An isoleucine on a strand, next to a loop bearing more isoleucines and a proline, marks this site on a lipocalin-like protein from Chitinophaga.

The target sequence: MKRLLVLLIMFTGFVNVTHGQQEASDSIAILGEWNIFGVQAEMYSQQDGILLEKRSTDPRVEDGQLKMGIPQHIRFTEDSCFLGGREAIAGGYDLIRGGLLRVKQVINSRIPAIMKTYQYVLAPGVLTLTLPSVYYQDTGRGEAVKVVYQCQYKRN

The starting minibinder, 84 residues long: EEIDEEKARKIRELAEFMKENVSSYFKHDDDYKESFKKIFKKLDKADNEEKLEILKALVPDTYPYLIRNPELFDEMLDYLRELQ

Structure prediction before any mutation:
Amino acid sequence: MKRLLVLLIMFTGFVNVTHGQQEASDSIAILGEWNIFGVQAEMYSQQDGILLEKRSTDPRVEDGQLKMGIPQHIRFTEDSCFLGGREAIAGGYDLIRGGLLRVKQVINSRIPAIMKTYQYVLAPGVLTLTLPSVYYQDTGRGEAVKVVYQCQYKRN
Amino acid sequence: EEIDEEKARKIRELAEFMKENVSSYFKHDDDYKESFKKIFKKLDKADNEEKLEILKALVPDTYPYLIRNPELFDEMLDYLRELQ
Repeated sequence: MKRLLVLLIMFTGFVNVTHGQQEASDSIAILGEWNIFGVQAEMYSQQDGILLEKRSTDPRVEDGQLKMGIPQHIRFTEDSCFLGGREAIAGGYDLIRGGLLRVKQVINSRIPAIMKTYQYVLAPGVLTLTLPSVYYQDTGRGEAVKVVYQCQYKRN
Repeated sequence: EEIDEEKARKIRELAEFMKENVSSYFKHDDDYKESFKKIFKKLDKADNEEKLEILKALVPDTYPYLIRNPELFDEMLDYLRELQ
């Protein structure tokens, strides 16, 4: 009985430490340059929440629907996040508990900064960002849908 | 290269189009909602030249929403083409 209690305490403590170290490890592991290699879309019915469709697309094909809004390249430094081209000045970022990436996007001094929050999953050599959900009426299906896009990046 | 009355009307229409179509995007992101609330407040007070500059700067950040709604995307492109 005492031996079982000691093992439970050590196991619980290990789990807690590992969770806290995940964010600190991510702050190092995310550094550098990332190149997009996949985009996955999941479409759900707004009425009952059922998955209607899941598709993958090659983000390097000229897909006008994704080209301007999804960065092909991302660079993280210790204090800045640089998204894609040269049209926006990169700002600071934070990795937040629960797998959230918050980016402050500064366009210029005359326009208020845009704060964006992505869901992120960081695995060895792979970064996955989830865009905010999009809600619209799908004319082809005749129903309201929710679409979730996940963008996958490989380390450069 | 001056902004005439017809072009000014199209700039105002594009501003309203952008505001209407980005608003549902705010639904689940308070930081994004507050950011665009401030930007739209500045847009409402801007003259036509500044309105156009703000709208052009916002296209990259609104593009993912607009391209998922192709009727709105085509309408926006028509407005931008005429404002060039």

All structures and outcomes here are predicted rather than measured, and real binding may differ.

That isoleucine is Ile114, and at the start the binder's second helix surrounds it with Tyr32, Ser35, Phe36 and Ile39. The third helix runs from the target's Arg110 loop toward its Lys67 and Met68. Each design is made from the best so far, the reference, and compared with it.

The first design is D31E+A57D+D61A. On the second helix, Asp31 forms a salt bridge with target Arg102 and touches Met115. On the third, Ala57 rests on target Ile107, while Asp61 contacts Ile114, hydrogen-bonds to Gln105 and pairs with Lys116. Predicted affinity rises sharply, and this becomes the reference. In a shifted pose, Glu31 lies along target Lys116 and hydrogen-bonds to Thr117, Asp57 bonds to Asn108, and Ala61 takes over Ile107. Longer reach at 31 and less charge beside the target's isoleucines may help, but no replacement can be credited alone.

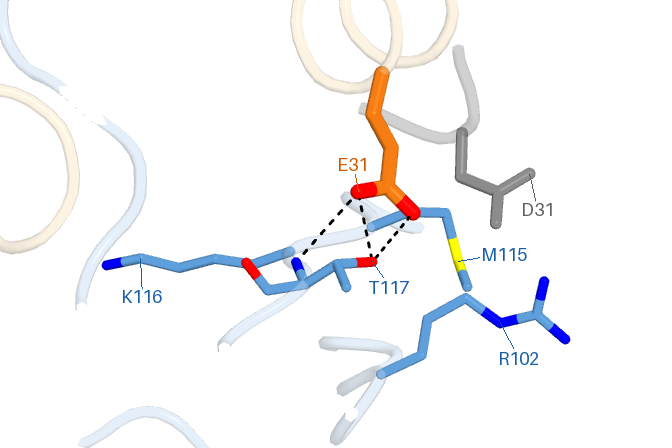
D31E beside target Arg102, Met115, Lys116 and Thr117, with the old side chain gray, the new one orange and target residues blue. Dashes in these pictures mark polar contacts in a single prediction; the discussion ignores those that don't recur across predictions.

Next comes S35R+Y63H. Ser35 sits against target Ile114 and hydrogen-bonds to the Met115 backbone; Tyr63, on the third helix, touches target Met68, Arg86 and Glu87. The design underperforms badly in silico, and the binder cannot be placed reliably. Arginine may be too large for the serine's niche, though the histidine could contribute.

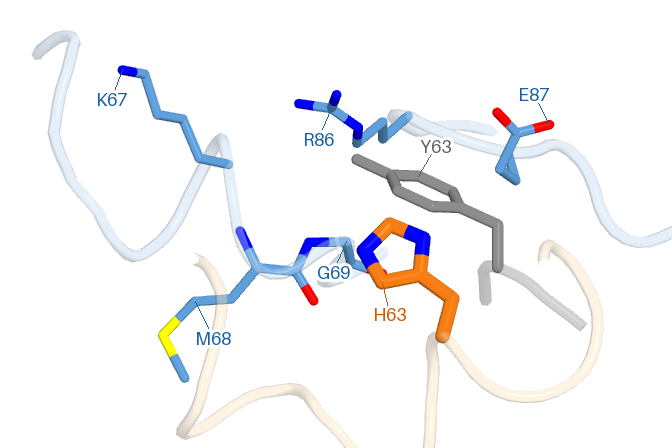
Y63H near target Met68, Arg86 and Glu87.

F36Y adds a hydroxyl to a ring that rests on target Ile114. This is predicted to impair binding severely, leaving no dependable pose. The likely cost is burying a polar group in a hydrophobic contact without a hydrogen-bond partner.

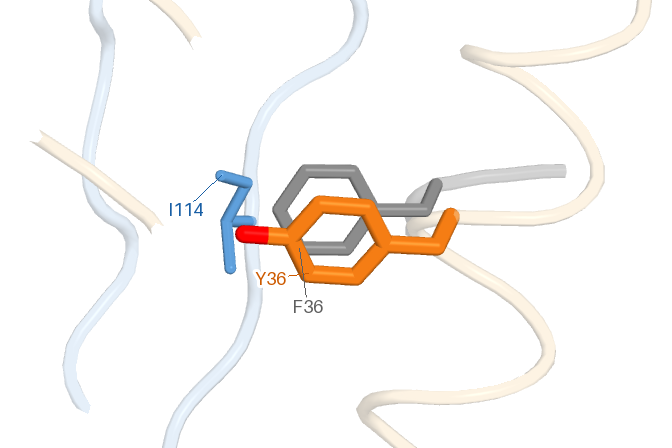
F36Y beside target Ile114.

I54E+Y65T alters the third helix, where Ile54 meets target Arg110 and Ile111, and Tyr65 touches Ile114 and hydrogen-bonds to Gln105. The modelled interface deteriorates greatly, and no clear arrangement emerges. Both replacements remove nonpolar surface from the target's isoleucines, so either could be responsible.

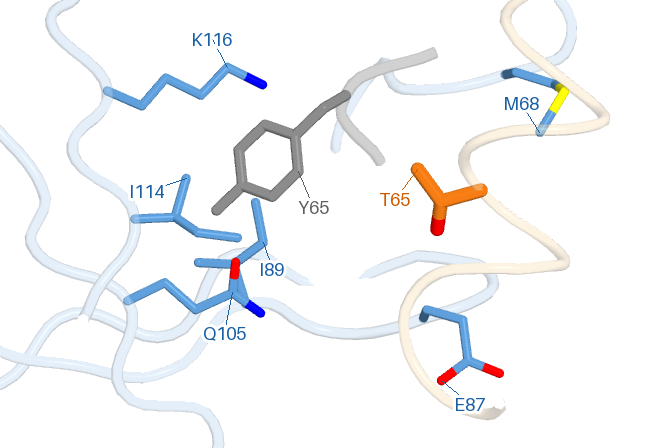
Y65T, laid onto the reference pose, near target Gln105 and Ile114.

In P60T+R68K, Pro60 only grazes target Glu87, whereas Arg68 lies on target Val134 and Tyr136 and hydrogen-bonds to Tyr136 and Tyr149. Predicted affinity falls. The pose moves, Thr60 finds no lasting partner, and Lys68 keeps both tyrosines but loses Val134 and the bond to Tyr136. The binder's Glu31 and Tyr32 also shed contacts, perhaps outweighing gains at its Tyr25.

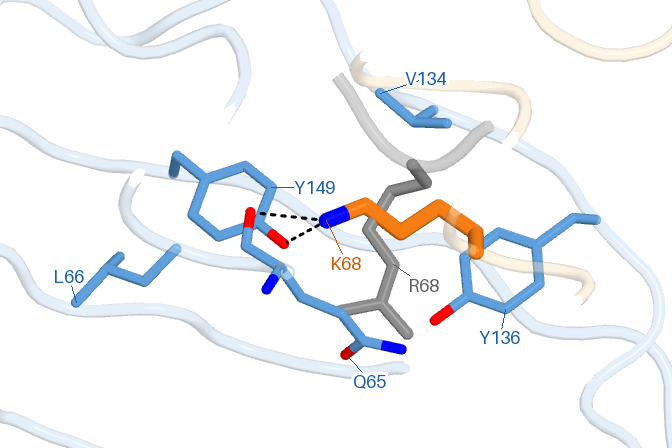
R68K with target Val134, Tyr136 and Tyr149.

Y32F+E50A+R68K combines that lysine with changes at Tyr32, which contacts target Ile114, Lys116 and Pro132, and Glu50, which brushes target Arg110. The combination is predicted to destabilize the complex greatly. With no trustworthy pose, the loss cannot be traced to the missing hydroxyl, the missing charge or the lysine.

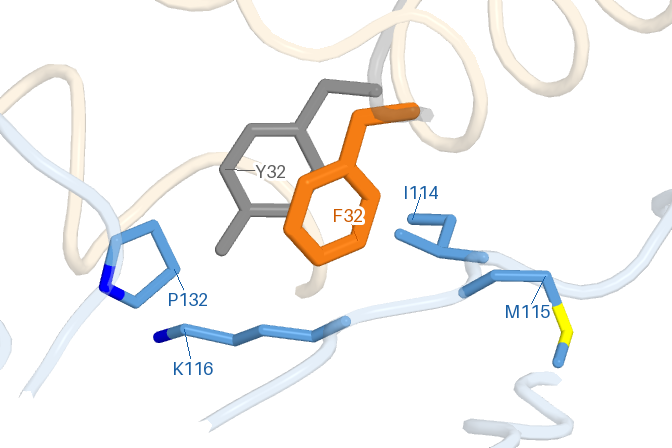
Y32F, laid onto the reference pose, among target Ile114, Lys116 and Pro132.

L66K puts a charge in place of a third-helix leucine that hardly reaches target Met68. The design underperforms in silico. Lys66 makes no persistent contact, and the binder's Glu31 and Tyr32 lose target Lys116 and Pro132, respectively. The effect looks indirect, possibly through the packing of the binder's own helices.

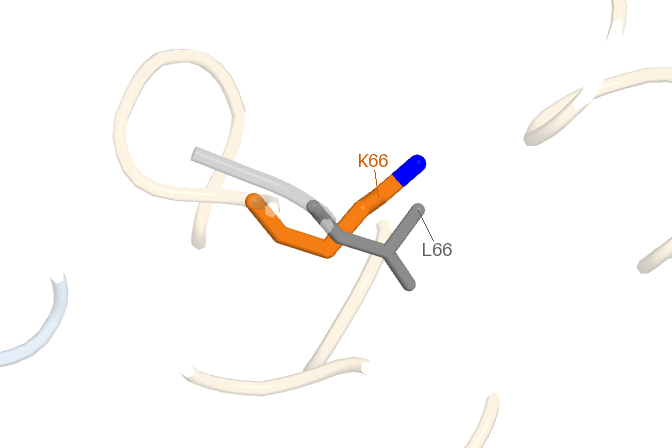
L66K, with no target residue close enough to draw.

R68S shortens the arginine that engages target Val134, Tyr136 and Tyr149. The replacement is predicted to impair binding. Ser68 still touches Tyr136 and bonds to Tyr149, but the Val134 contact and the bond to Tyr136 are gone. A serine probably covers too little of this aromatic patch.

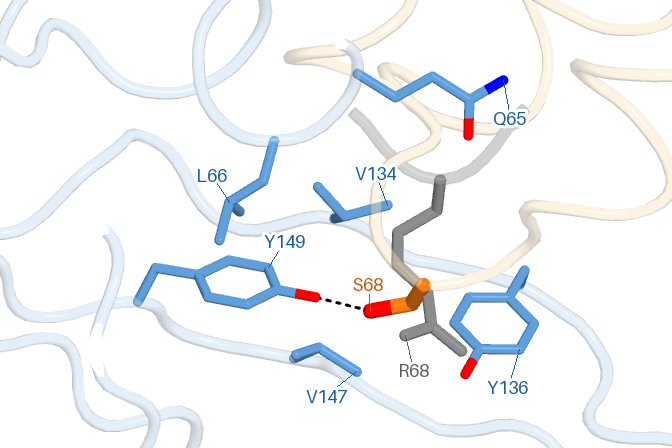
R68S facing target Val134, Tyr136 and Tyr149.

Y32E+Y63V replaces two binder tyrosines, the first against target Ile114, Lys116 and Pro132, the second against Met68, Arg86 and Glu87. Predicted affinity falls steeply. Glu32 touches only target Met115, Val63 just skims Leu66, and the binder's Glu31 loses its hydrogen bonding to Thr117. A carboxylate seems ill suited to the nonpolar surface facing position 32, although the smaller residue at 63 may share the blame.

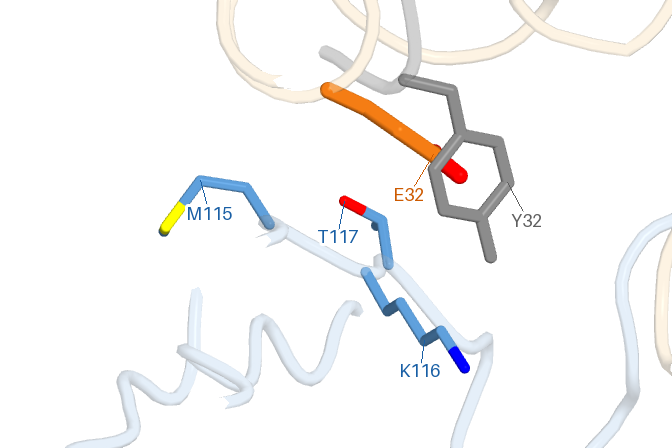
Y32E near target Met115, Lys116 and Thr117, with the old binder laid onto the new pose.

E53K reverses the charge of a third-helix residue lying against target Arg110. Here the modelled interface deteriorates. Lys53 stays against the arginine, while the binder's Glu31 trades target Lys116 and the Thr117 backbone for Arg102. Repulsion between neighbouring positive charges is a plausible cause.

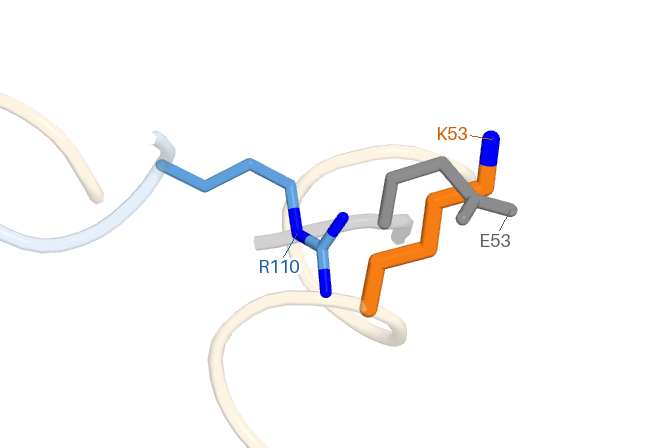
E53K beside target Arg110.

In P64Q+F73W, Pro64 contacts target Glu87 and Ile89, and Phe73, on the fourth helix, has no regular contact with the target. The pair is predicted to destabilize the complex. Gln64 only brushes target Glu87 and Lys116, and Trp73 stays out of the interface. Losing the proline's compact packing may matter, but the tryptophan could also disturb the binder's fold.

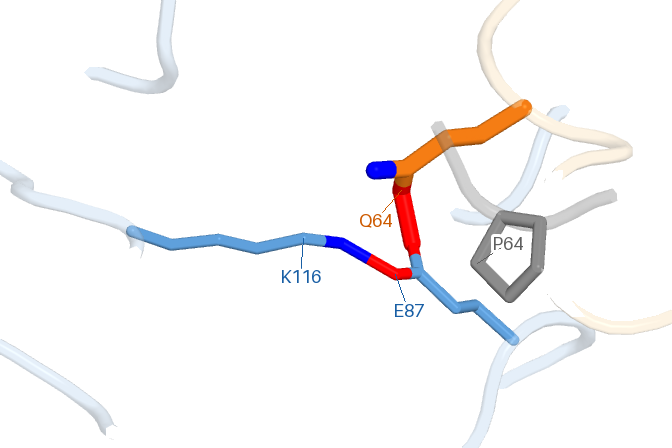
P64Q near target Glu87 and Lys116, with the old binder laid onto the new pose.

Y32I exchanges the ring against target Ile114, Lys116 and Pro132 for a branched aliphatic chain. It is predicted to improve binding and is carried into the reference. Ile32 keeps Lys116 and Pro132 while giving up Ile114. The binder's Tyr25 gains target Tyr136 and its Glu31 pairs with Arg102, though its Leu58 and Tyr65 lose some packing. A more compact hydrophobe may let the neighbours settle better.

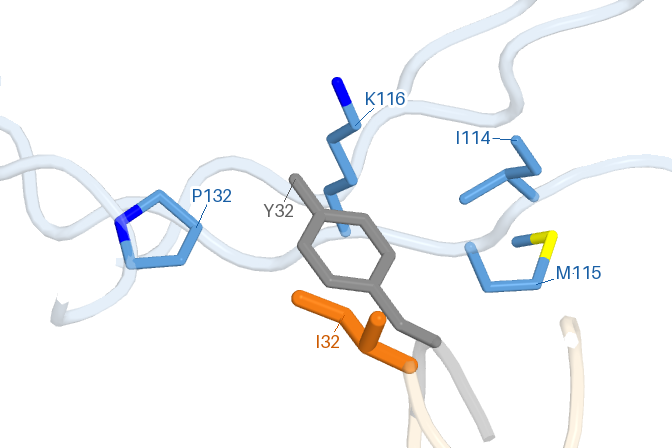
Y32I among target Ile114, Met115, Lys116 and Pro132.

I54V trims a carbon from the side chain resting on target Ile111. Predicted affinity falls. Val54 still touches Ile111 and also reaches Arg110, so the contacts do not explain the loss. Valine's lower helix propensity is one possibility.

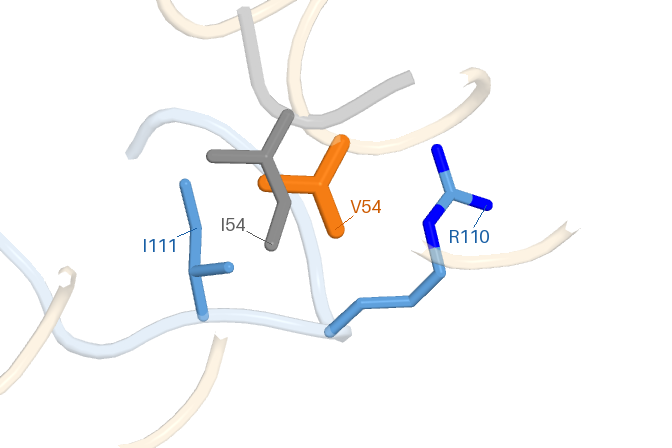
I54V beside target Arg110 and Ile111.

H28F+R68H changes His28, a loop residue against target Tyr135, and Arg68, which now touches only target Tyr136. This design outperforms the reference in silico and takes its place. Phe28 and His68 keep the same partners; elsewhere, the binder's Glu53 backbone and Asp57 gain contacts with target Asn108, while its Lys42 loses a hydrogen bond to the Arg110 backbone. Both new rings may pack well against tyrosine, but their contributions cannot be separated.

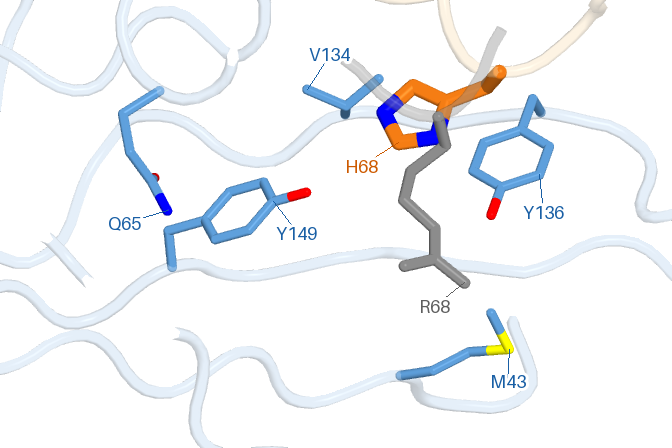
R68H with target Val134, Tyr136 and Tyr149.

Y63K replaces a tyrosine that now leans on target Lys67. The modelled interface deteriorates. Lys63 turns to target Met68, and backbone hydrogen bonds disappear between binder Tyr25 and target Tyr135, and between binder Glu53 and target Asn108. A positive charge near Lys67, or simply the loss of the ring, may unsettle the fit.

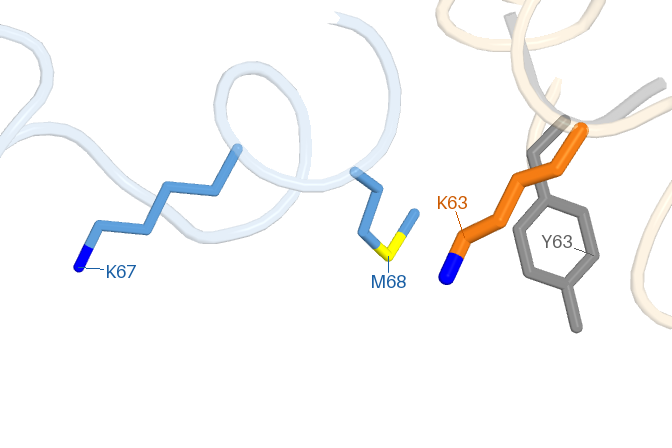
Y63K beside target Lys67 and Met68.

S35I+D57M makes two polar residues hydrophobic: Ser35, bonded to the backbone of target Met115, and Asp57, bonded to target Asn108. This is predicted to impair binding heavily, and the binder's placement becomes uncertain. Neither new side chain can preserve its predecessor's hydrogen bond, and isoleucine may also crowd the target strand.

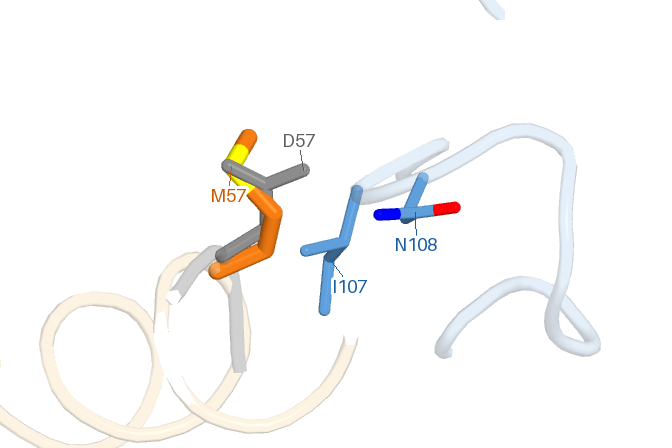
D57M, laid onto the reference pose, near target Ile107 and Asn108.

Y25F+D29P+P64Y spans three parts of the binder. Tyr25, on the first helix, contacts target Val134 and Tyr136 and bonds backbone to backbone with Tyr135; Asp29, in the loop, grazes target Pro132; and Pro64 sits on target Met68 and Gly69. Predicted affinity falls a long way, with no credible pose to inspect. Proline could distort the loop, or tyrosine could overfill position 64, but the cause is unresolved.

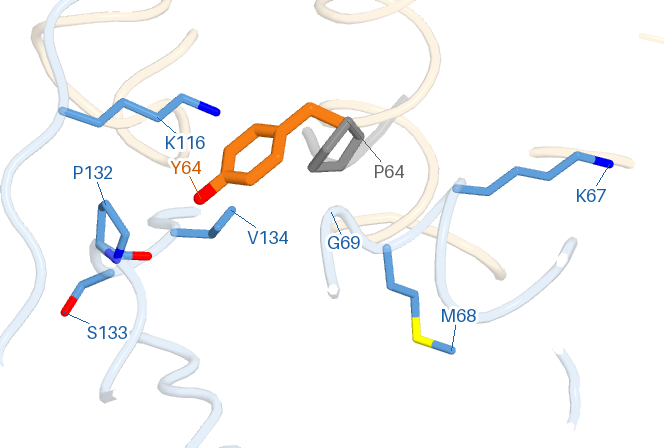
P64Y, laid onto the reference pose, near target Met68, Gly69 and Pro132.

I32A+Y63M changes the isoleucine against target Lys116 and Pro132 and the tyrosine against target Lys67. In silico, the design underperforms by a wide margin. Ala32 scarcely reaches target Met115, Met63 moves to Met68, and hydrogen bonds to target Asn108, Thr117 and Tyr135 are lost. Alanine probably leaves a gap, though the methionine may contribute too.

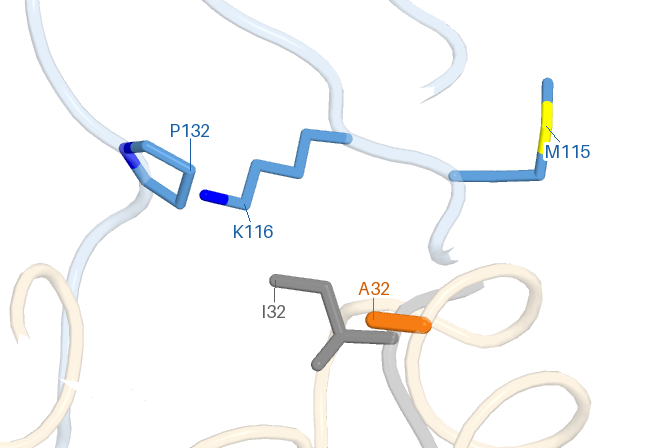
I32A near target Met115, Lys116 and Pro132.

The best design overall is therefore H28F+D31E+Y32I+D57's parent change A57D, together with D61A+R68H. It is predicted to bind far better than the start, and its interface is modelled with confidence.

Its sequence: EEIDEEKARKIRELAEFMKENVSSYFKFDDEIKESFKKIFKKLDKADNEEKLEILKDLVPATYPYLIHNPELFDEMLDYLRELQ

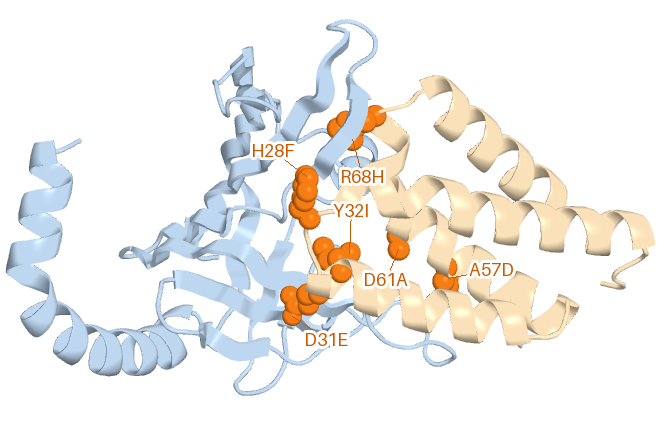
The whole final complex, with the target pale blue, the binder pale orange and side chains that differ from the start as orange spheres.

The predictions favor a binder that covers the target's Ile111, Pro112 and Ile114 with well-fitted hydrophobic side chains, here Phe36, Ile39 and Ile54. Against target Lys116 and Pro132, they prefer isoleucine to tyrosine at binder position 32. Polar residues border this core: a small Ser35 for the target's Met115 backbone, Glu31 for its Arg102 and Thr117, Asp57 for its Asn108, and glutamate rather than lysine at 53 beside its Arg110. Binder Ala61 sits on target Ile107, and the rings of binder Tyr25, Phe28 and His68 cover the strand carrying Tyr135 and Tyr136. The choices at 28, 31, 57, 61 and 68 are supported only in combination.

On the binder, single replacements argue against a hydroxyl on Phe36, valine at 54, serine at 68, and lysine at 53, 63 or 66. Less directly, the combined designs disfavor bulk at 35, a charged or tiny side chain at 32, and the loss of Pro64.